# Tuning a minibinder against an SCP domain

The target is an SCP domain-containing protein from Cyanobacteriota, possibly one domain of a larger chain. Its site combines an exposed strand with neighbouring helices and loops.

Target sequence: MISEFERSVFELINQERAENNLDPLRIDEQLVMAAEYHSESMANDDFFSHEGIDGSTPFERMMDQGYSYQAAGENIAAGFTTPESVVAAWMGSSGHRANILSDDFTEIGIGHQYNSNDIGQVNYFHYWTVNFGTPLS

Starting 92-residue minibinder: MKSSFSVELRKGDKSVIIFLDENYNLKVVKTEKGKKTEIPISDLLSKKELKEYNEFIEKHGGDFDPWIDPEPPKGEALIELIKKNIKKKYLK

In silico complex, binder last:
Amino acid sequence: MISEFERSVFELINQERAENNLDPLRIDEQLVMAAEYHSESMANDDFFSHEGIDGSTPFERMMDQGYSYQAAGENIAAGFTTPESVVAAWMGSSGHRANILSDDFTEIGIGHQYNSNDIGQVNYFHYWTVNFGTPLS
Amino acid sequence: MKSSFSVELRKGDKSVIIFLDENYNLKVVKTEKGKKTEIPISDLLSKKELKEYNEFIEKHGGDFDPWIDPEPPKGEALIELIKKNIKKKYLK
């Protein structure tokens, strides 16, 4: 059960992949849970990093949700207010684009968190996480 | 506005993570049996490819993220080449 913003990011990413002659990614609930948890944490715990507040890596968070993988990746962003703007920005970045257009991944999960009271040291209001994966078998 | 990326490739008890450090340098770290070893980019590229990589970083770096550039497919191709050589050299 992903939000409308999360669904739009998913659809836009698969649009980019189709334009580059790649198979679409499939939503995985465990990747969604990891991505949503991380976006919520960044928004509520006042930080922006691949490293979680507890020191976890993106990959440990995916494994904590029960996702076993042979490949995994993460894109994060903050401050973009729409799905269109965040996907456009990721496609304008070589590393984020490489994850979006990778044939290493078959599955995806998206997290978005909006915090209207984001008043700490990290004040972006919108936090986005995309987790990419290919299951271990 | 901020953004960042990371990727991990695994085979058995070996894994290799690619990420950006605080200064936007691309870092590659292998883990095998709990032991972490940094793999220099120079070990993953031919002499010609390393020259292209360094020119890419110099052209787009400094106080800016070099991986945000006007022609993202070029930087993407460098990252894909690095991943290919990681798989061939360290994840077999």
């Amino acid at each position: 059960m992903i939000s409308e913003f999360e669904r739009s990011v998913f659809e836009l990413i698969n649009q980019e992949r189709a334009e580059n002659n790649l198979d679409p990614l499939r939503i995985d609930e465990q990747l969604v849970m990891a991505a949503e948890y991380h976006s919520e944490s960044m928004a509520n715990d006042d930080f922006f990093s691949h490293e979680g507040i507890d020191g976890s890596t993106p990959f440990e968070r995916m494994m904590d949700q029960g996702y076993s993988y042979q490949a995994a990746g993460e894109n994060i962003a903050a401050g973009f207010t729409t799905p269109e703007s965040v996907v456009a920005a990721w496609m304008g970045s070589s590393g984020h684009r490489a994850n979006i257009l990778s044939d290493d991944f078959t599955e995806i999960g998206i997290g978005h968190q909006y915090n209207s009271n984001d008043i700490g040291q990290v004040n972006y209001f919108h936090y986005w996480t995309v987790n990419f994966g290919t299951p271990l078998s | 506005m901020k953004s960042s990326f990371s990727v991990e490739l695994r085979k058995g008890d070996k894994s290799v993570i690619i990420f950006l450090d605080e200064n936007y340098n691309l870092k590659v770290v292998k883990t095998e049996k709990g032991k972490k070893t940094e793999i220099p980019i120079s070990d993953l590229l031919s002499k010609k490819e390393l020259k292209e990589y360094n020119e890419f970083i110099e052209k787009h770096g400094g106080d800016f993220d070099p991986w945000i550039d006007p022609e993202p497919p070029k930087g993407e191709a460098l990252i894909e080449l690095i991943k290919k050589n990681i798989k061939k050299k360290y994840l077999k």

The binder's first strand pairs with the target's backbone from Q70 to A78, while its second helix lies along target residues G92 to D104. All structures and effects on binding here are computed predictions, presumably sensible but never measured.

Each variant is made from the best design so far, and its mutations carry forward only if it scores above that design. Mutated residues belong to the binder, and the partners they touch belong to the target.

## 1. V7R + P73L

Problem: Strand residue V7 rests against F105, and P73 in the second helix grazes R97. What do larger side chains do?

Solution: The variant scores below the start. R7 keeps F105 and adds hydrogen bonds to A98 and N99 and a salt bridge to D104, while L73 meets R97. These added contacts don't explain the drop.

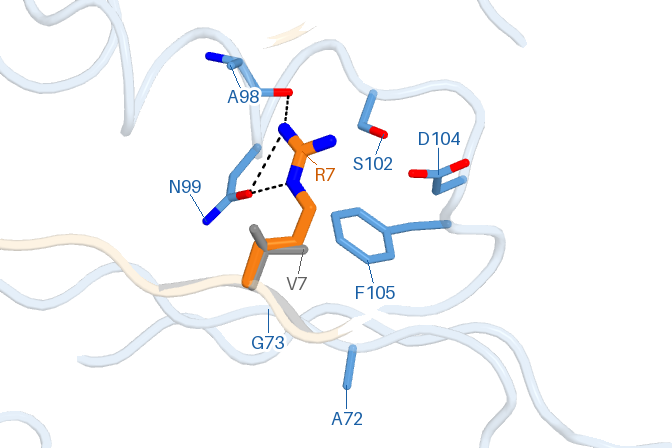
V7R near target N99, D104 and F105, with the old side chain gray, the new one orange and target residues blue. These views use one predicted model apiece and draw its polar contacts as dashes; the text follows the consensus of the predictions, so the two can differ.

## 2. F5S + K83I

Problem: Strand residue F5 lies against G95 and H96, while helix residue K83 hydrogen-bonds to S102 and pairs with D104. Can serine and isoleucine stand in?

Solution: This pair scores below the start, with no reliable placement on the target. Losing the ring, the charge or both may be responsible.

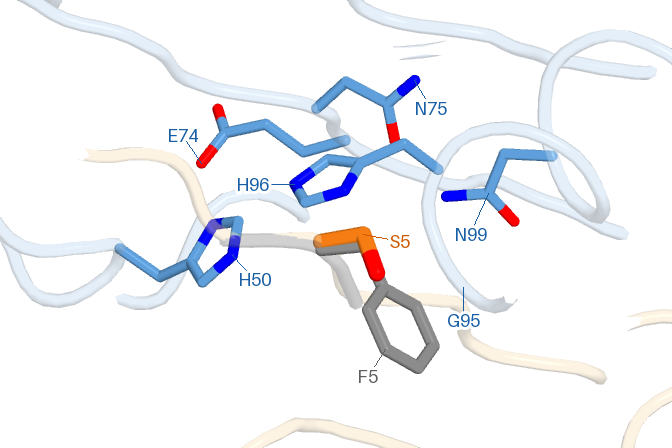
F5S beside target H50, G95 and H96.

## 3. K83A

Problem: What happens when K83 alone changes, giving up the amine that reaches S102 and D104?

Solution: It scores far below the start, and the binder's position becomes uncertain. The lysine probably anchors the helix beside the acidic D104.

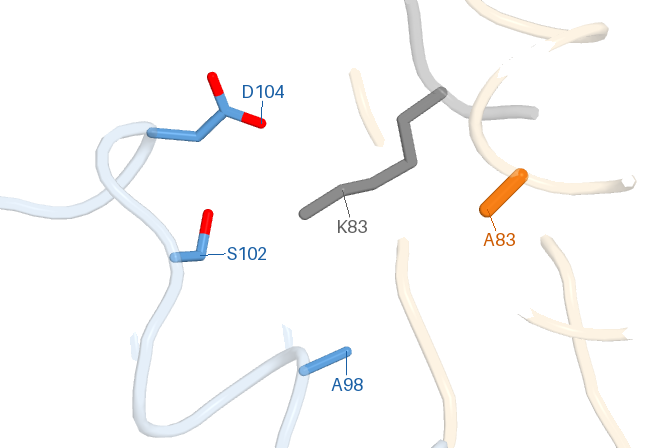
K83A with target A98, S102 and D104.

## 4. G75A

Problem: G75, in the second helix, only brushes S94. How does an added methyl group fare?

Solution: Alanine scores below glycine and yields no dependable complex. Glycine's small size or backbone freedom may matter here.

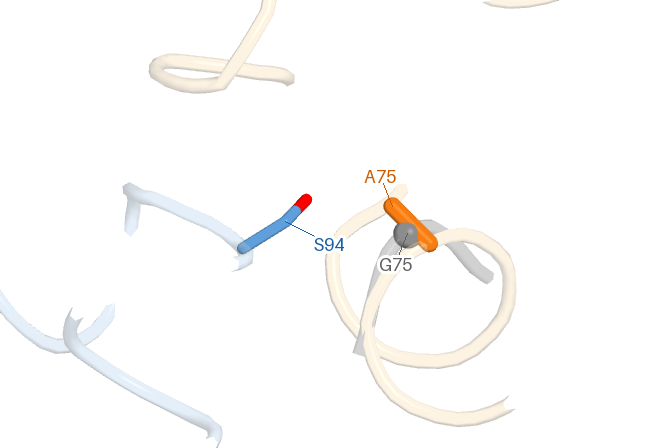
G75A next to target S94.

## 5. V7I

Problem: V7 leans on F105. Does a slightly longer branched side chain make a difference?

Solution: The variant scores about level with the start, so valine stays. I7 touches the same ring, and its extra carbon apparently adds little.

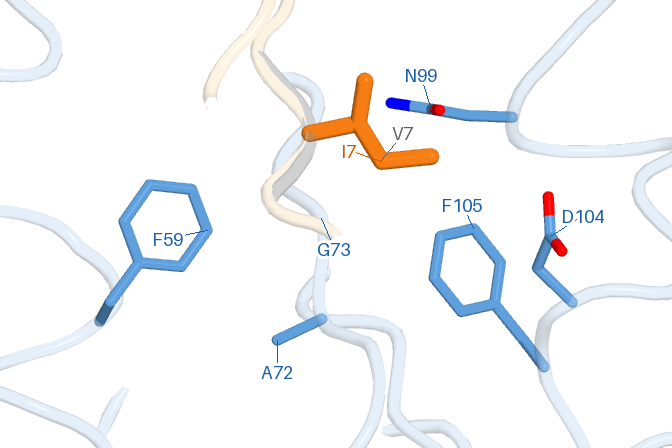
V7I near target A72, G73 and F105.

## 6. W67F + G75A

Problem: Loop residue W67 touches S94 and makes backbone hydrogen bonds to S93 and S94, with G75 also near S94. What does a smaller ring do alongside alanine?

Solution: Together they score below the start, without a trustworthy pose. G75A does that alone, so the effect of W67F is unclear.

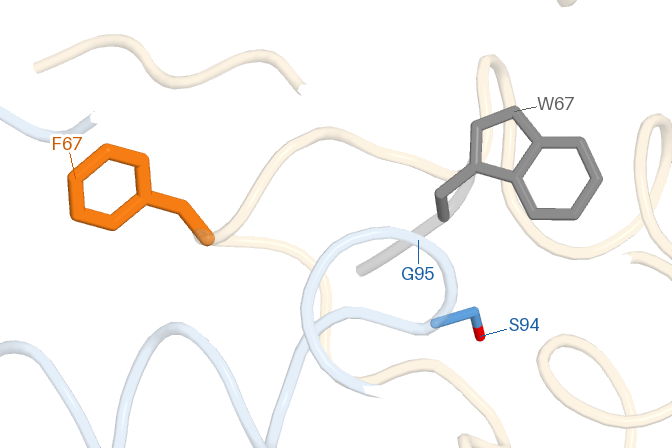
W67F near target S94 and G95, with the variant overlaid on the earlier design's pose.

## 7. G75L

Problem: G75 has no side chain to offer S94. What about leucine?

Solution: Leucine scores below the start. It still only skims S94, while binder W67 shifts toward target F80 and A89, and binder D69 loses its hydrogen bond to S94. Added bulk may disturb the adjoining loop.

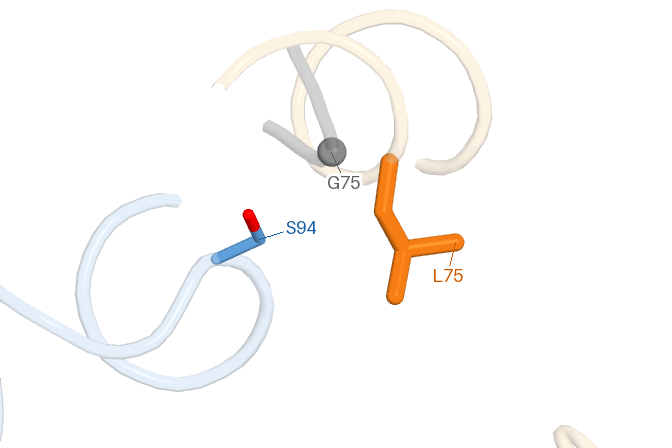
G75L next to target S94.

## 8. P72W + K83R

Problem: In the second helix, P72 contacts G92, and K83 engages S102 and D104. How do tryptophan and arginine compare?

Solution: They score roughly even with the start and are not kept. W72 also reaches R97, and R83 retains both partners while adding N99, but the helix loses contacts with A98. Preserving the positive charge plausibly makes arginine tolerable.

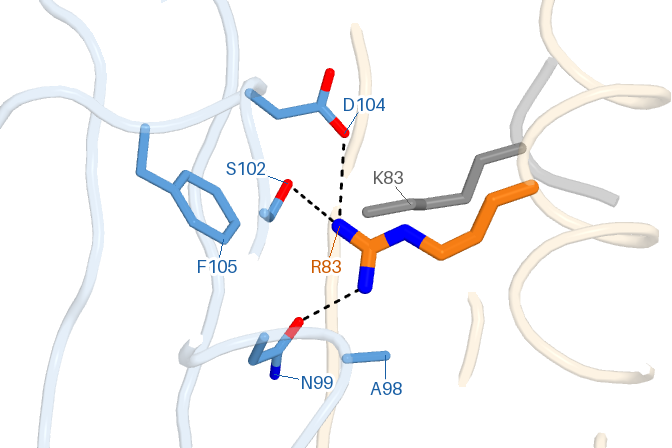
K83R with target N99, S102 and D104.

## 9. S6T

Problem: Mid-strand, S6 touches H50 while its backbone bonds to E74 and N99. What does one more methyl group change?

Solution: This variant scores far above the start and becomes the best design so far. T6 keeps those contacts and also reaches F59. Its methyl probably fits against that ring, and threonine's branched shape generally favors strands.

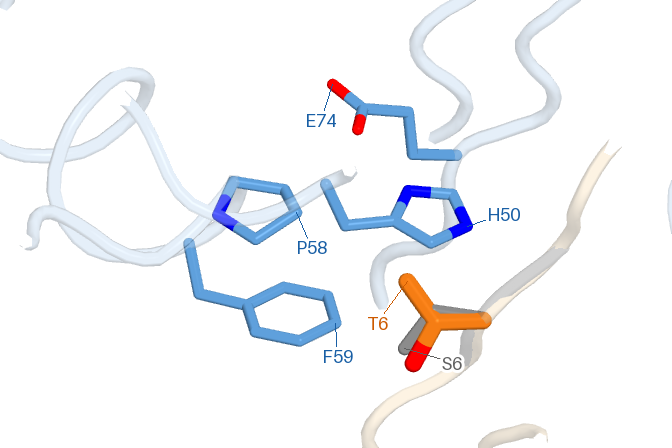
S6T among target H50, F59 and E74.

## 10. S4V + R10M

Problem: On the strand, S4 hydrogen-bonds to H50 and R10 to Y69. Do nonpolar replacements suit these spots?

Solution: The result scores below the S6T design. V4 gains F48 and M10 still lies along Y69 and Q70, but both side-chain hydrogen bonds disappear. Either loss could contribute.

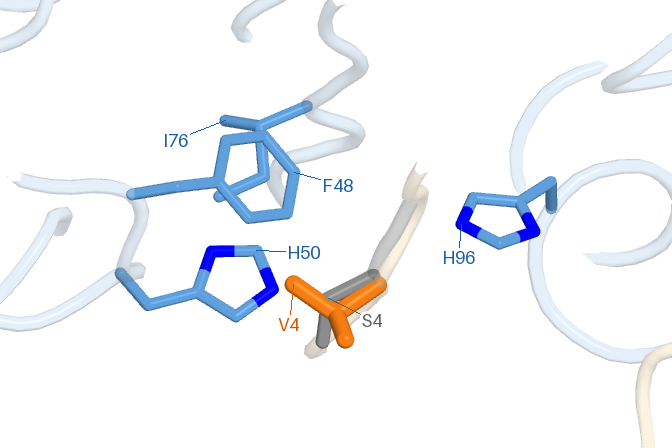
S4V near target F48, H50 and I76.

## 11. S4P + R10E

Problem: S4 and R10 also pair with the backbones of I76 and Q70. What do proline and glutamate do there?

Solution: The combination scores far below the S6T design and cannot be placed with confidence. Proline lacks an amide hydrogen and likely disrupts strand pairing, though the charge reversal may also hurt.

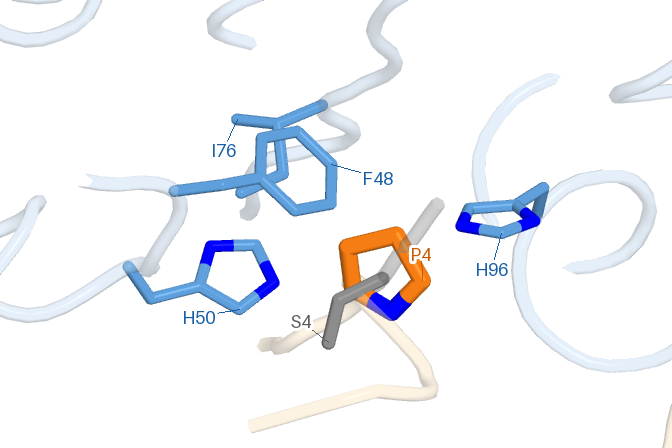
S4P near target H50, I76 and H96.

## 12. F64V + E76L

Problem: Loop residue F64 touches S94. Helix residue E76 forms a salt bridge with R97 and contacts A98 and L101. How do aliphatic side chains fare?

Solution: They score far below the best design so far. V64 has no consistent partner, and L76 stays against R97 and A98 but loses L101 and the salt bridge. Either mutation could be the cause.

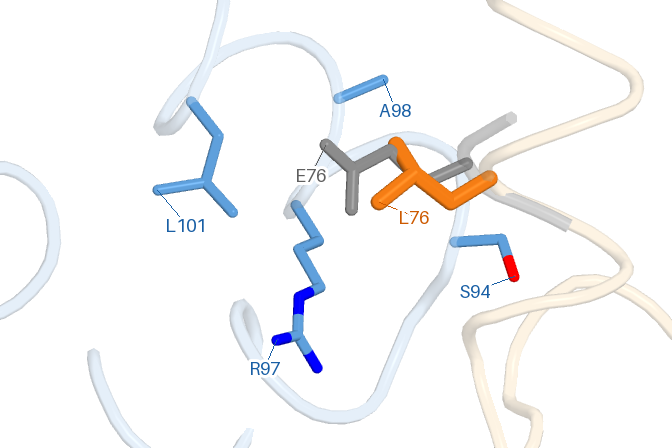
E76L with target R97, A98 and L101.

## 13. S3Y + R10P

Problem: In the S6T design, strand residue S3 hydrogen-bonds to I76, W90 and H96, and R10 to Y69 and Q70. What if both become rings?

Solution: The variant scores far below that design. Y3 trades its hydrogen bonds for packing against F80, A89 and H96, and P10 loses the backbone bond to Q70. Crowding by tyrosine or fraying at proline might explain it.

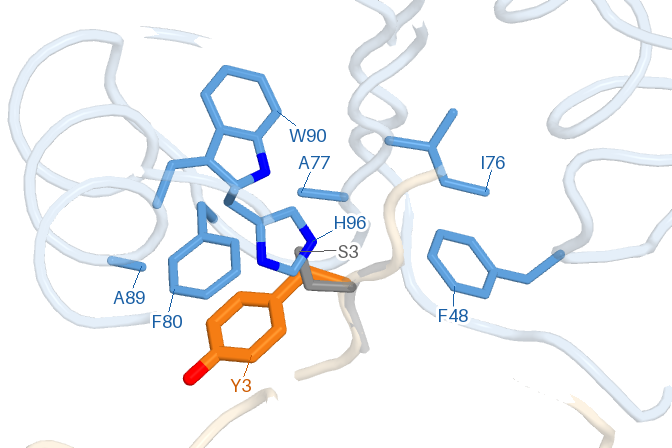
S3Y among target A77, F80, A89 and H96.

## 14. S4K + T6I

Problem: S4 hydrogen-bonds to H50, and T6 sits against H50 and F59. What follows from replacing both hydroxyls?

Solution: This pair scores below the S6T design. Strand pairing survives, with K4 now touching F48 and I6 pressing on E74, but the hydrogen bond to H50 is gone. As with S4V, that loss is a plausible but unisolated cause.

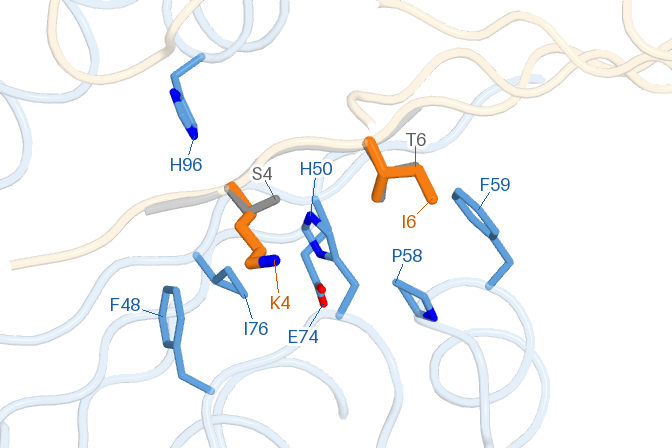
S4K + T6I around target F48, H50, F59 and E74.

## 15. S3A + R10V

Problem: S3 hydrogen-bonds to I76, W90 and H96, and the R10 side chain to Y69. How do smaller, nonpolar residues compare?

Solution: They score above the S6T design, and both are kept. A3 sits lightly among its neighbours, while V10 retains packing on Y69 and backbone pairing with Q70. Alanine may be easier to bury, or valine may steady the strand, but the contacts alone don't explain the gain.

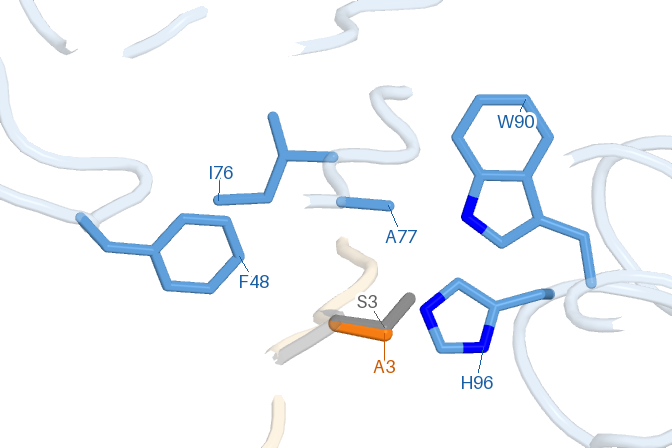
S3A among target I76, A77, W90 and H96.

## 16. F56I + E76D

Problem: F56, in the first helix, just reaches S94, while E76 spans R97, A98 and L101. What does shrinking both do?

Solution: The variant scores below the best design so far. I56 makes no lasting contact. D76 keeps the R97 salt bridge and hydrogen-bonds to S94, but loses glutamate's packing. Length may matter alongside charge, although F56I could also contribute.

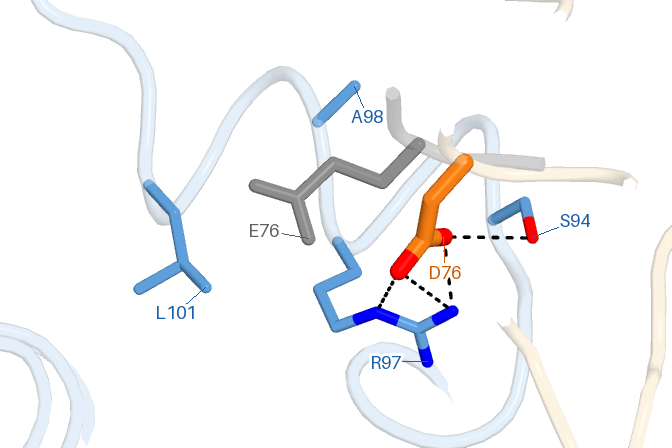
E76D with target S94, R97, A98 and L101.

## What this target wants from a binder

The best design overall is S3A + S6T + R10V, which scores far above the start and has a confidently predicted interface.

Final sequence: MKASFTVELVKGDKSVIIFLDENYNLKVVKTEKGKKTEIPISDLLSKKELKEYNEFIEKHGGDFDPWIDPEPPKGEALIELIKKNIKKKYLK

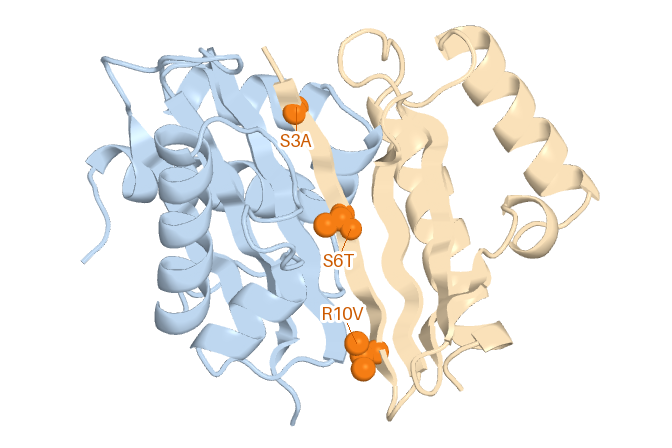
The final complex, with the target pale blue, the binder pale orange and the side chains changed by S3A + S6T + R10V as orange spheres.

The predictions favor an unbroken binder strand paired along target Q70 to A78. The clearest gain is threonine at position 6, against target H50 and F59. Around it, they favor serine at 4 for its hydrogen bond to H50, and alanine at 3 together with valine at 10. Valine or isoleucine at 7 covers target F105, and the best design retains an aromatic ring at 5.

On the binder's second helix, the predictions favor a positive side chain at 83 facing target D104, glycine at 75 and probably glutamate at 76 facing target R97.

They argue against removing those charges or enlarging position 75 and, on evidence from paired mutations, against strand prolines or bulk at positions 3 and 4. Extra contacts alone are a poor guide to predicted binding.